The target is a NUDIX hydrolase from Pseudarthrobacter, possibly a single domain of the protein. The site is mainly a helical surface running from A105 to E133, where nonpolar residues such as L109, I115, P126 and L129 lie among polar Q113 and acidic E120 and E123. A strand carrying V67 and V68 borders it.

Target sequence: MFSTIVDGERQFMLVKRTTKNALWPGQMQLPGGAMEPGETPLEAAQRETMEELAIPELGGGTVVGEVVYSHPSGWKYTNYAVELEEVPEHRVDGHEIVRASWYTAEEVLSIAQSIQMVPELAENIPAILALFERQ

The starting design is a 64-residue minibinder that meets the site with three helices: LPNFTEEEYEFAKKKAKEVLKENGIKFEDLSEKYQIGAIVIMYALGQYLLRRGPKSPYYKYFFR

Predicted complex (target, then binder):
Amino acid sequence: MFSTIVDGERQFMLVKRTTKNALWPGQMQLPGGAMEPGETPLEAAQRETMEELAIPELGGGTVVGEVVYSHPSGWKYTNYAVELEEVPEHRVDGHEIVRASWYTAEEVLSIAQSIQMVPELAENIPAILALFERQ
Amino acid sequence: LPNFTEEEYEFAKKKAKEVLKENGIKFEDLSEKYQIGAIVIMYALGQYLLRRGPKSPYYKYFFR
Repeated sequence: MFSTIVDGERQFMLVKRTTKNALWPGQMQLPGGAMEPGETPLEAAQRETMEELAIPELGGGTVVGEVVYSHPSGWKYTNYAVELEEVPEHRVDGHEIVRASWYTAEEVLSIAQSIQMVPELAENIPAILALFERQ
Repeated sequence: LPNFTEEEYEFAKKKAKEVLKENGIKFEDLSEKYQIGAIVIMYALGQYLLRRGPKSPYYKYFFR
């Protein structure tokens, strides 16, 4: 999850999944995806963020923490908390994601509680947001 | 606070504390906004999964 000051307020980037996806169509999520063989979770986050948003090297941001999700089927997904110095330019791929936008913490919580977010991510949203408050 | 039963509240609060603790975060260290937000999210997930039924692997995981 990227975070920086946007219009004088700390905001967080969420991306909207394409409605063409069979899994969680049109739901909000974080930038990212599955690891490739031999890839670390951080390398996967860097590659997927570049592919989906054209943001290289996690926007030059600082990783301030992580939340690991362990899916009931046995796979794991790592959500990095990344603090950015400035708002990065981005371009969505238009294939897997169709929108990237900045939201306040209140807006992120509202999206999660209304189940407009991938449910497994929504479960972990409070933990992810809290990582940015420890700075 | 939202309108839910005492049982629903206790489950949602317990679930929120568990998820945070798994990530090394104390629920009590959060701001009131984040505490309430965590409880409301766990409640909303619980209601969503109950309406969908026990077919999802995530249902069993969430209500374990």

All structures here are predictions, and all outcomes are computed from them rather than measured. Each trial alters the best design so far, called the reference. Replacements are always in the binder, and residues numbered above 64 belong to the target.

Trial 1 makes N23S+Y34E+G37L. N23, in helix 1, rests on V67 and A127. In helix 2, Y34 covers A105, L109, L129 and E133, while G37 grazes L109. The variant scores far below the reference, and no reliable pose emerges. One plausible cause is trading an aromatic ring for an acid on a largely nonpolar patch beside E133.

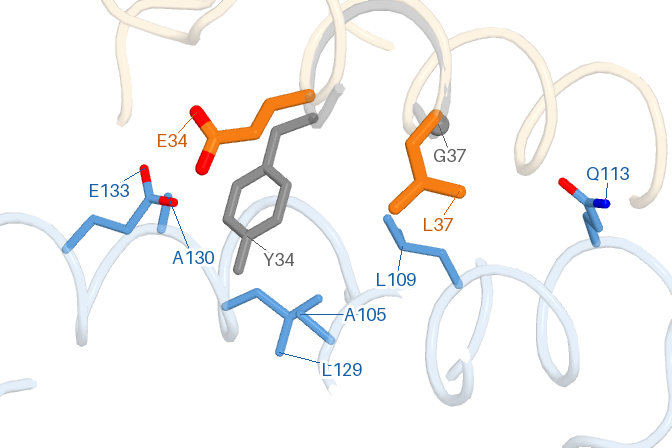
Y34E+G37L laid onto the reference pose near L109, L129 and E133, with old side chains gray, new ones orange and target residues blue. These views use one predicted model apiece and draw its polar contacts as dashes; the text goes by what most predictions agree on, which may be fewer bonds.

Trial 2 tests G37I+M42Y+P57M. G37 is close to L109, M42 of helix 2 lies against E123, and P57 of helix 3 meets P72. The calculation disfavors the combination. I37 reaches A105 and L109, Y42 touches P126 and hydrogen-bonds to the E123 backbone, and M57 stays on P72. However, Y34 loses L109 and I41 loses Q113, so the added bulk may displace existing packing.

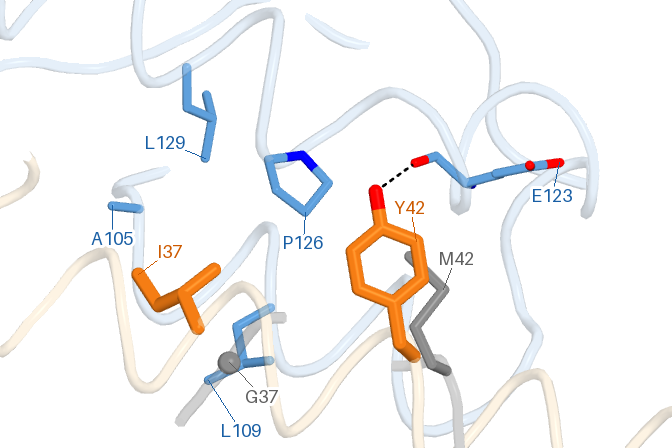
M42Y+G37I with target residues A105, L109, E123 and P126.

Trial 3 introduces N23Y+Y61R, where N23 touches V67 and A127, and Y61 of helix 3 touches P72. The variant scores level with the reference, which stays. Y23 adds a hydrogen bond to the V68 backbone, while R61 forms a salt bridge with E123 and a hydrogen bond to the S70 backbone. These contacts look useful and leave the lack of gain unexplained.

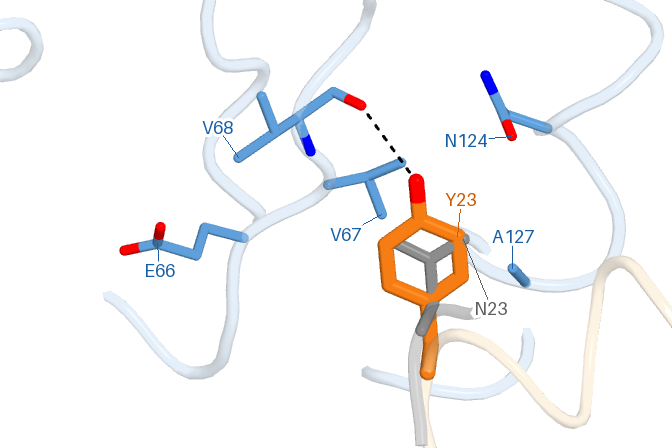
N23Y beside target residues V67, V68 and A127.

Trial 4 combines V40R+Y58F+Y61R. V40, in helix 2, leans on Q113. Y58, in helix 3, covers P119, E120 and E123 and hydrogen-bonds to the last, and Y61 sits on P72. This design is predicted to bind better and becomes the reference. R40 keeps Q113, F58 keeps the packing without the hydrogen bond, and both R61 and the binder's K15 pair with E123. Extra positive charge may suit this acidic surface, but the same salt bridges bring no net gain in trial 3, so the other replacements may matter too.

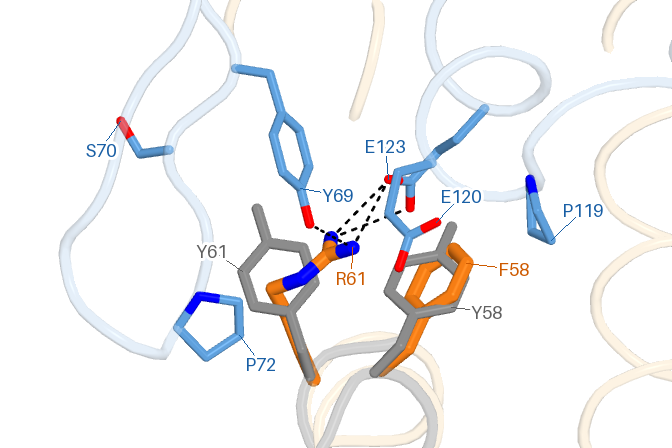
Y58F+Y61R with target residues P72, P119, E120 and E123.

Trial 5 pairs N23Y+K33D. N23 contacts V67 and A127, and K33 of helix 2 lies against E106. The result is a much poorer predicted binder. Y23 spreads onto V68 and hydrogen-bonds to N124, whereas D33 only brushes L109. Since a design with Y23 holds level in trial 3, the likelier culprit is the charge reversal near acidic E106.

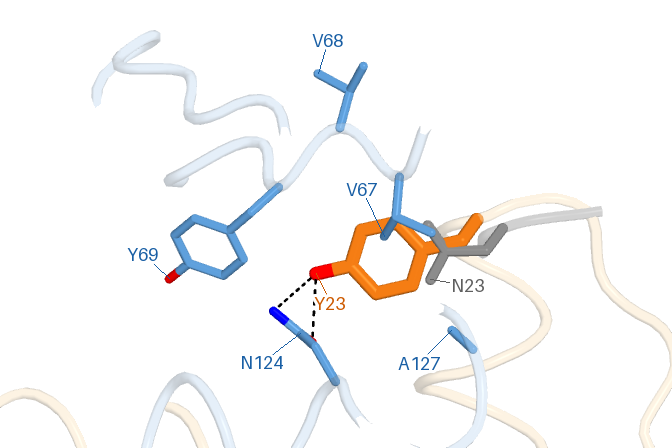
N23Y among target residues V67, V68, N124 and A127.

In trial 6, the replacements are L20M+A44V. L20 of helix 1 sits on P126 and A127, and A44 of helix 2 on Q113 and I115. The pair scores below the reference. M20 keeps both partners, but V44 loses Q113, and the neighboring L45 and Y48 lose I115 and P119 respectively. A branched side chain at 44 may hold this end of the helix away from the target.

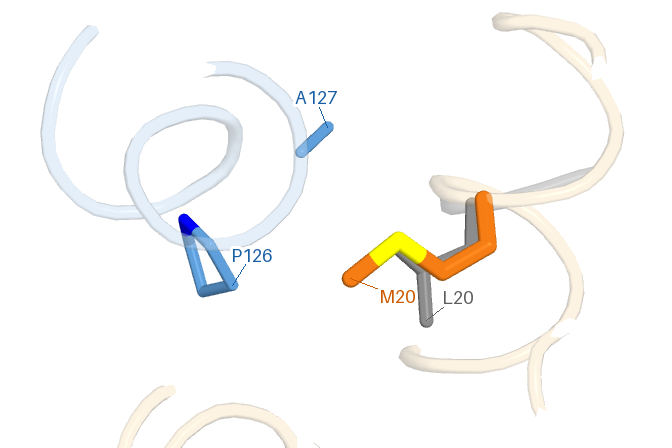
L20M against target residues P126 and A127.

Trial 7 applies A44K+F58L+R61D. A44 touches Q113 and I115, F58 spans P119, E120 and E123, and R61 touches P72 while pairing with E123. Predicted binding is worse. K44 gives up I115, L58 no longer reaches E123, and D61 puts a negative charge near that glutamate. Repulsion and thinner packing could both contribute.

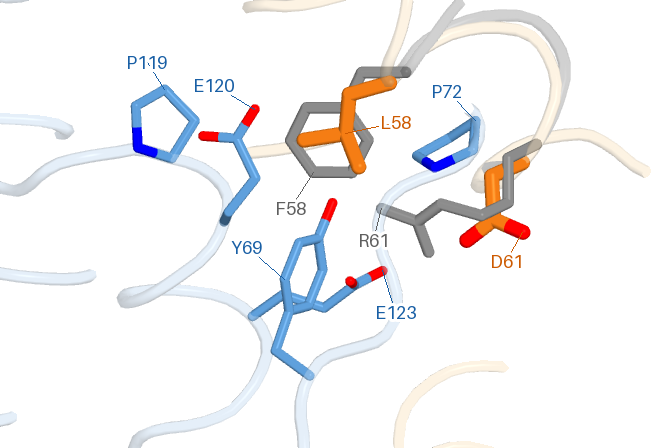
F58L+R61D near target residues P119, E120 and E123.

Trial 8 makes F4M+N23Y+P57E. F4, in a loop, has no lasting target contact, N23 lies on V67 and A127, and P57 only skims P72. The calculation favors this variant, and all three replacements enter the reference. Y23 retains that packing and hydrogen-bonds to N124 and the V68 backbone, and the binder's I25 gains L131. Neither M4 nor E57 engages the target steadily. Tyrosine plausibly helps by linking the target's strand and helix, although its mixed earlier results suggest that context matters.

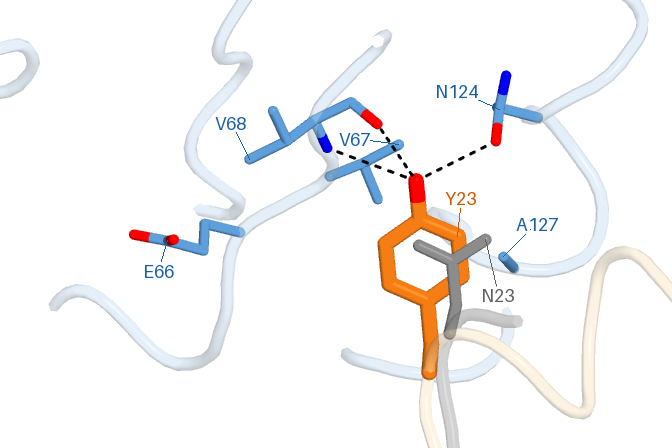
N23Y with target residues V67, V68, N124 and A127.

Trial 9 tests E22K+I36K, in helices 1 and 2, where neither original residue has a steady partner on the target. The variant is a better predicted binder and takes over as the reference. K22 hydrogen-bonds to the V68 backbone, while K36 makes no stable contact. That bond, or the greater positive charge facing an acidic target, could explain the gain.

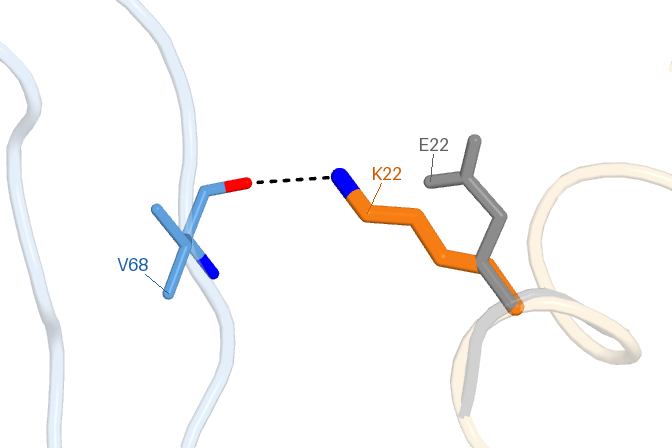
E22K next to target residue V68.

Trial 10 introduces Y23F+Y34L+A44D. Y23 rests on V67 and A127 and bonds to the V68 backbone, Y34 covers A105, L109, L129 and E133, and A44 meets Q113 and I115. The design scores below the reference. F23 has no hydroxyl for the V68 bond, and K22 loses its own bond there. L34 gains A130 but drops A105, and D44 hydrogen-bonds to Q113 but leaves I115. The new contacts apparently fail to offset the losses.

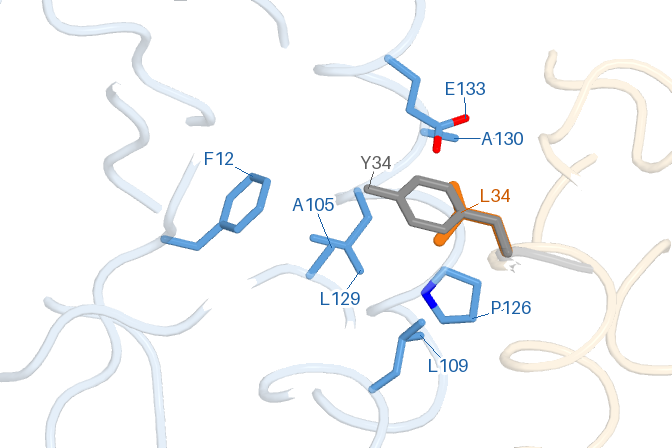
Y34L among target residues A105, L109, L129, A130 and E133.

Trial 11 alters the middle of helix 2 with A38N+I41F+A44V. A38 sits on P126, I41 nestles among A112, Q113, I125 and P126, and A44 touches Q113 and I115. The calculation strongly disfavors the variant and finds no dependable binding arrangement. All three side chains grow where the helix approaches the target closely, so crowding is a reasonable guess.

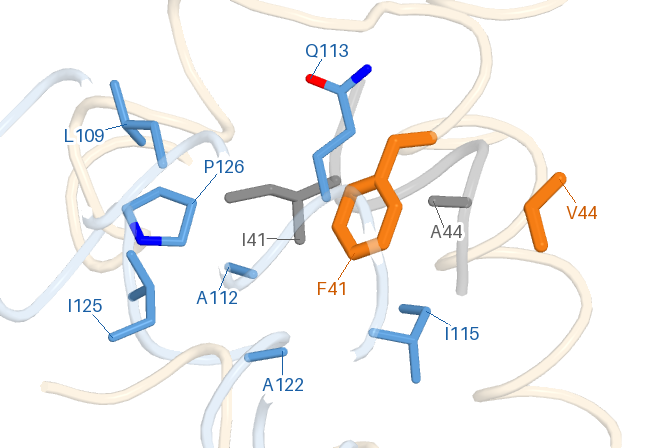
I41F+A44V laid onto the reference pose near A112, Q113, I115, I125 and P126.

Trial 12 pairs L1F+R61M. L1, at the binder's N terminus, grazes Q113, and R61 forms the salt bridge with E123. The variant is predicted to bind worse. Neither new residue holds a target contact, and I25 loses L131. Losing the charge pair is the likeliest cause, since methionine offers length without charge.

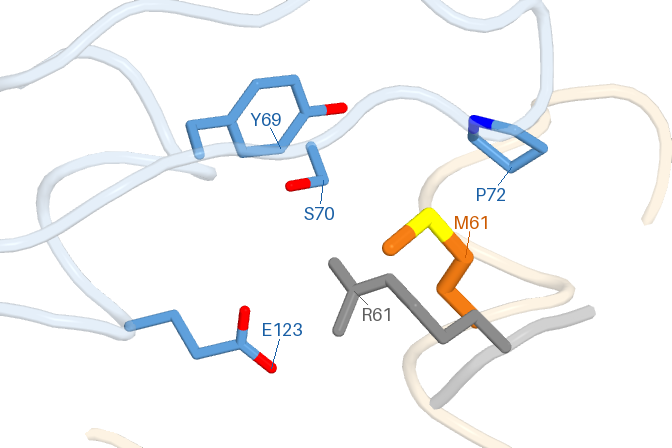
R61M near target residues S70, P72 and E123.

Trial 13 combines L45M+F58Y+R61I. L45 of helix 2 packs among I115, P119, A122 and E123, F58 covers P119, E120 and E123, and R61 pairs with E123. This design scores far below the reference. M45 retains only P119, Y58 hydrogen-bonds to E123 but leaves P119 and E120, and I61 touches P72 with no salt bridge. Packing and charge pairing erode together, which may account for the size of the drop.

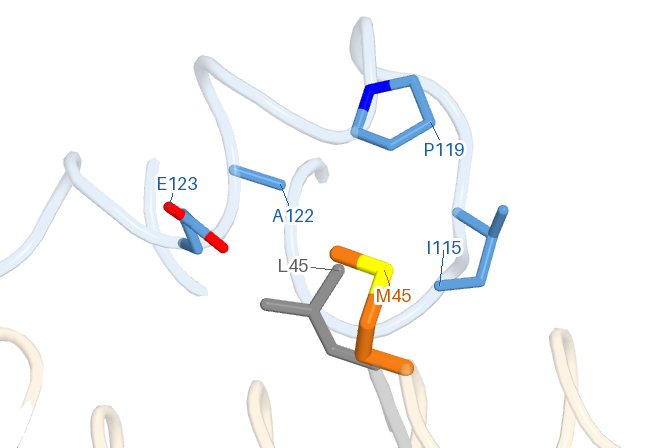
L45M with target residues I115, P119, A122 and E123.

Trial 14 makes A38V+I41L+F58E. A38 meets P126, I41 contacts A112, Q113, I125 and P126, and F58 lies over P119, E120 and E123. Predicted binding is far worse, and the binder cannot be placed with confidence. E58 would bring an acid up to two target glutamates, while V38 and L41 could spoil the close fit around P126.

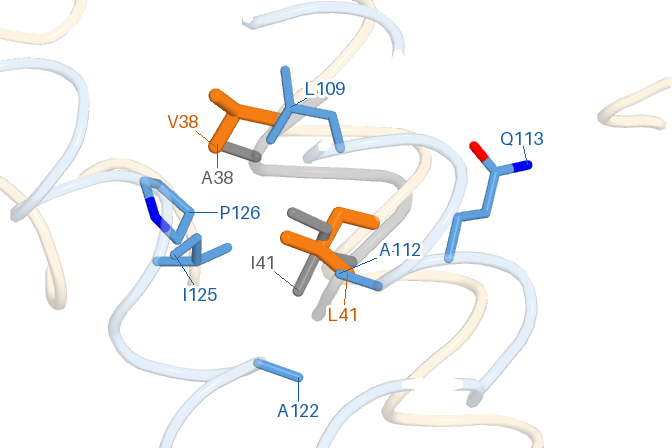
I41L+A38V near target residues A112, Q113, I125 and P126.

Trial 15 applies Y34Q+G37L+R61K. Y34 spans A105, L109, L129 and E133, G37 just reaches L109, and R61 pairs with E123. The variant is a much poorer predicted binder. Q34 hydrogen-bonds to E133 but abandons the nonpolar patch, and L37 packs on L109. K61, although positive, merely brushes S70 and forms no salt bridge. As in trial 1, a polar residue at 34 with added bulk at 37 seems ill suited to this surface.

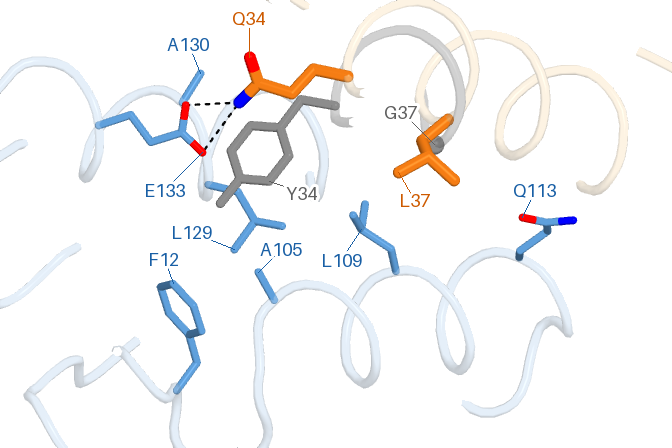
Y34Q+G37L with target residues A105, L109, L129 and E133.

Trial 16 tests D29Q+R61V. D29 lies in a loop with no steady target contact, and R61 pairs with E123. The calculation disfavors the change. Neither Q29 nor V61 engages the target, and I25 loses L131, though E57 gains P72. The resemblance to trial 12 points to the missing salt bridge.

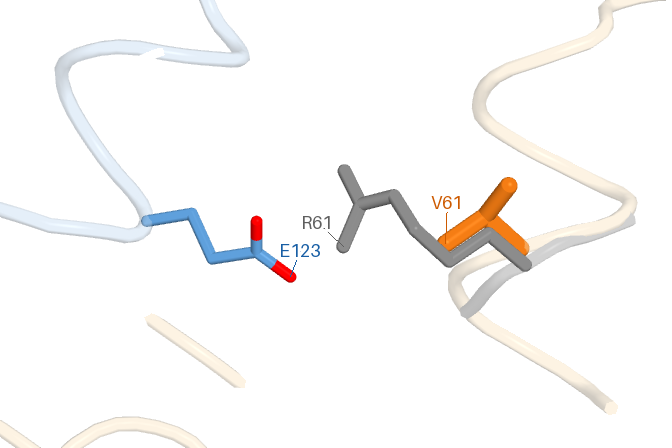
R61V near target residue E123.

The best design overall comes from trial 9 and carries F4M+E22K+N23Y+I36K+V40R+P57E+Y58F+Y61R. It scores far above the starting design, with a confidently predicted interface.

Final sequence: LPNMTEEEYEFAKKKAKEVLKKYGIKFEDLSEKYQKGAIRIMYALGQYLLRRGPKSEFYKRFFR

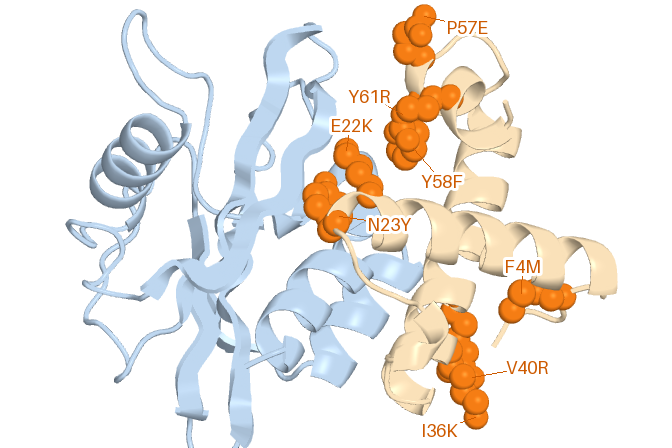
The final complex, with the target pale blue, the binder pale orange and side chains that differ from the start as orange spheres.

The predictions favor a binder whose helix 2 lies close along the target's nonpolar surface. That means an aromatic Y34 over A105, L109 and L129, aliphatic I41 against A112, I125 and P126, and L45 against I115, P119 and A122. Small residues at 37, 38 and 44 appear to leave room for this fit. L20 and I25 extend the nonpolar packing around A127.

At the edges, the favored design has K22 and Y23 hydrogen-bonding to the V68 backbone, an aromatic F58 over P119 and E120, and R61 pairing with E123. Every variant that replaces R61 scores lower, even the one with lysine. The predictions also argue against acids at 33, 34, 58 or 61, which sit near target glutamates, and against extra bulk along the contact face of helix 2. Because replacements always come in groups, these preferences are inferences rather than isolated effects.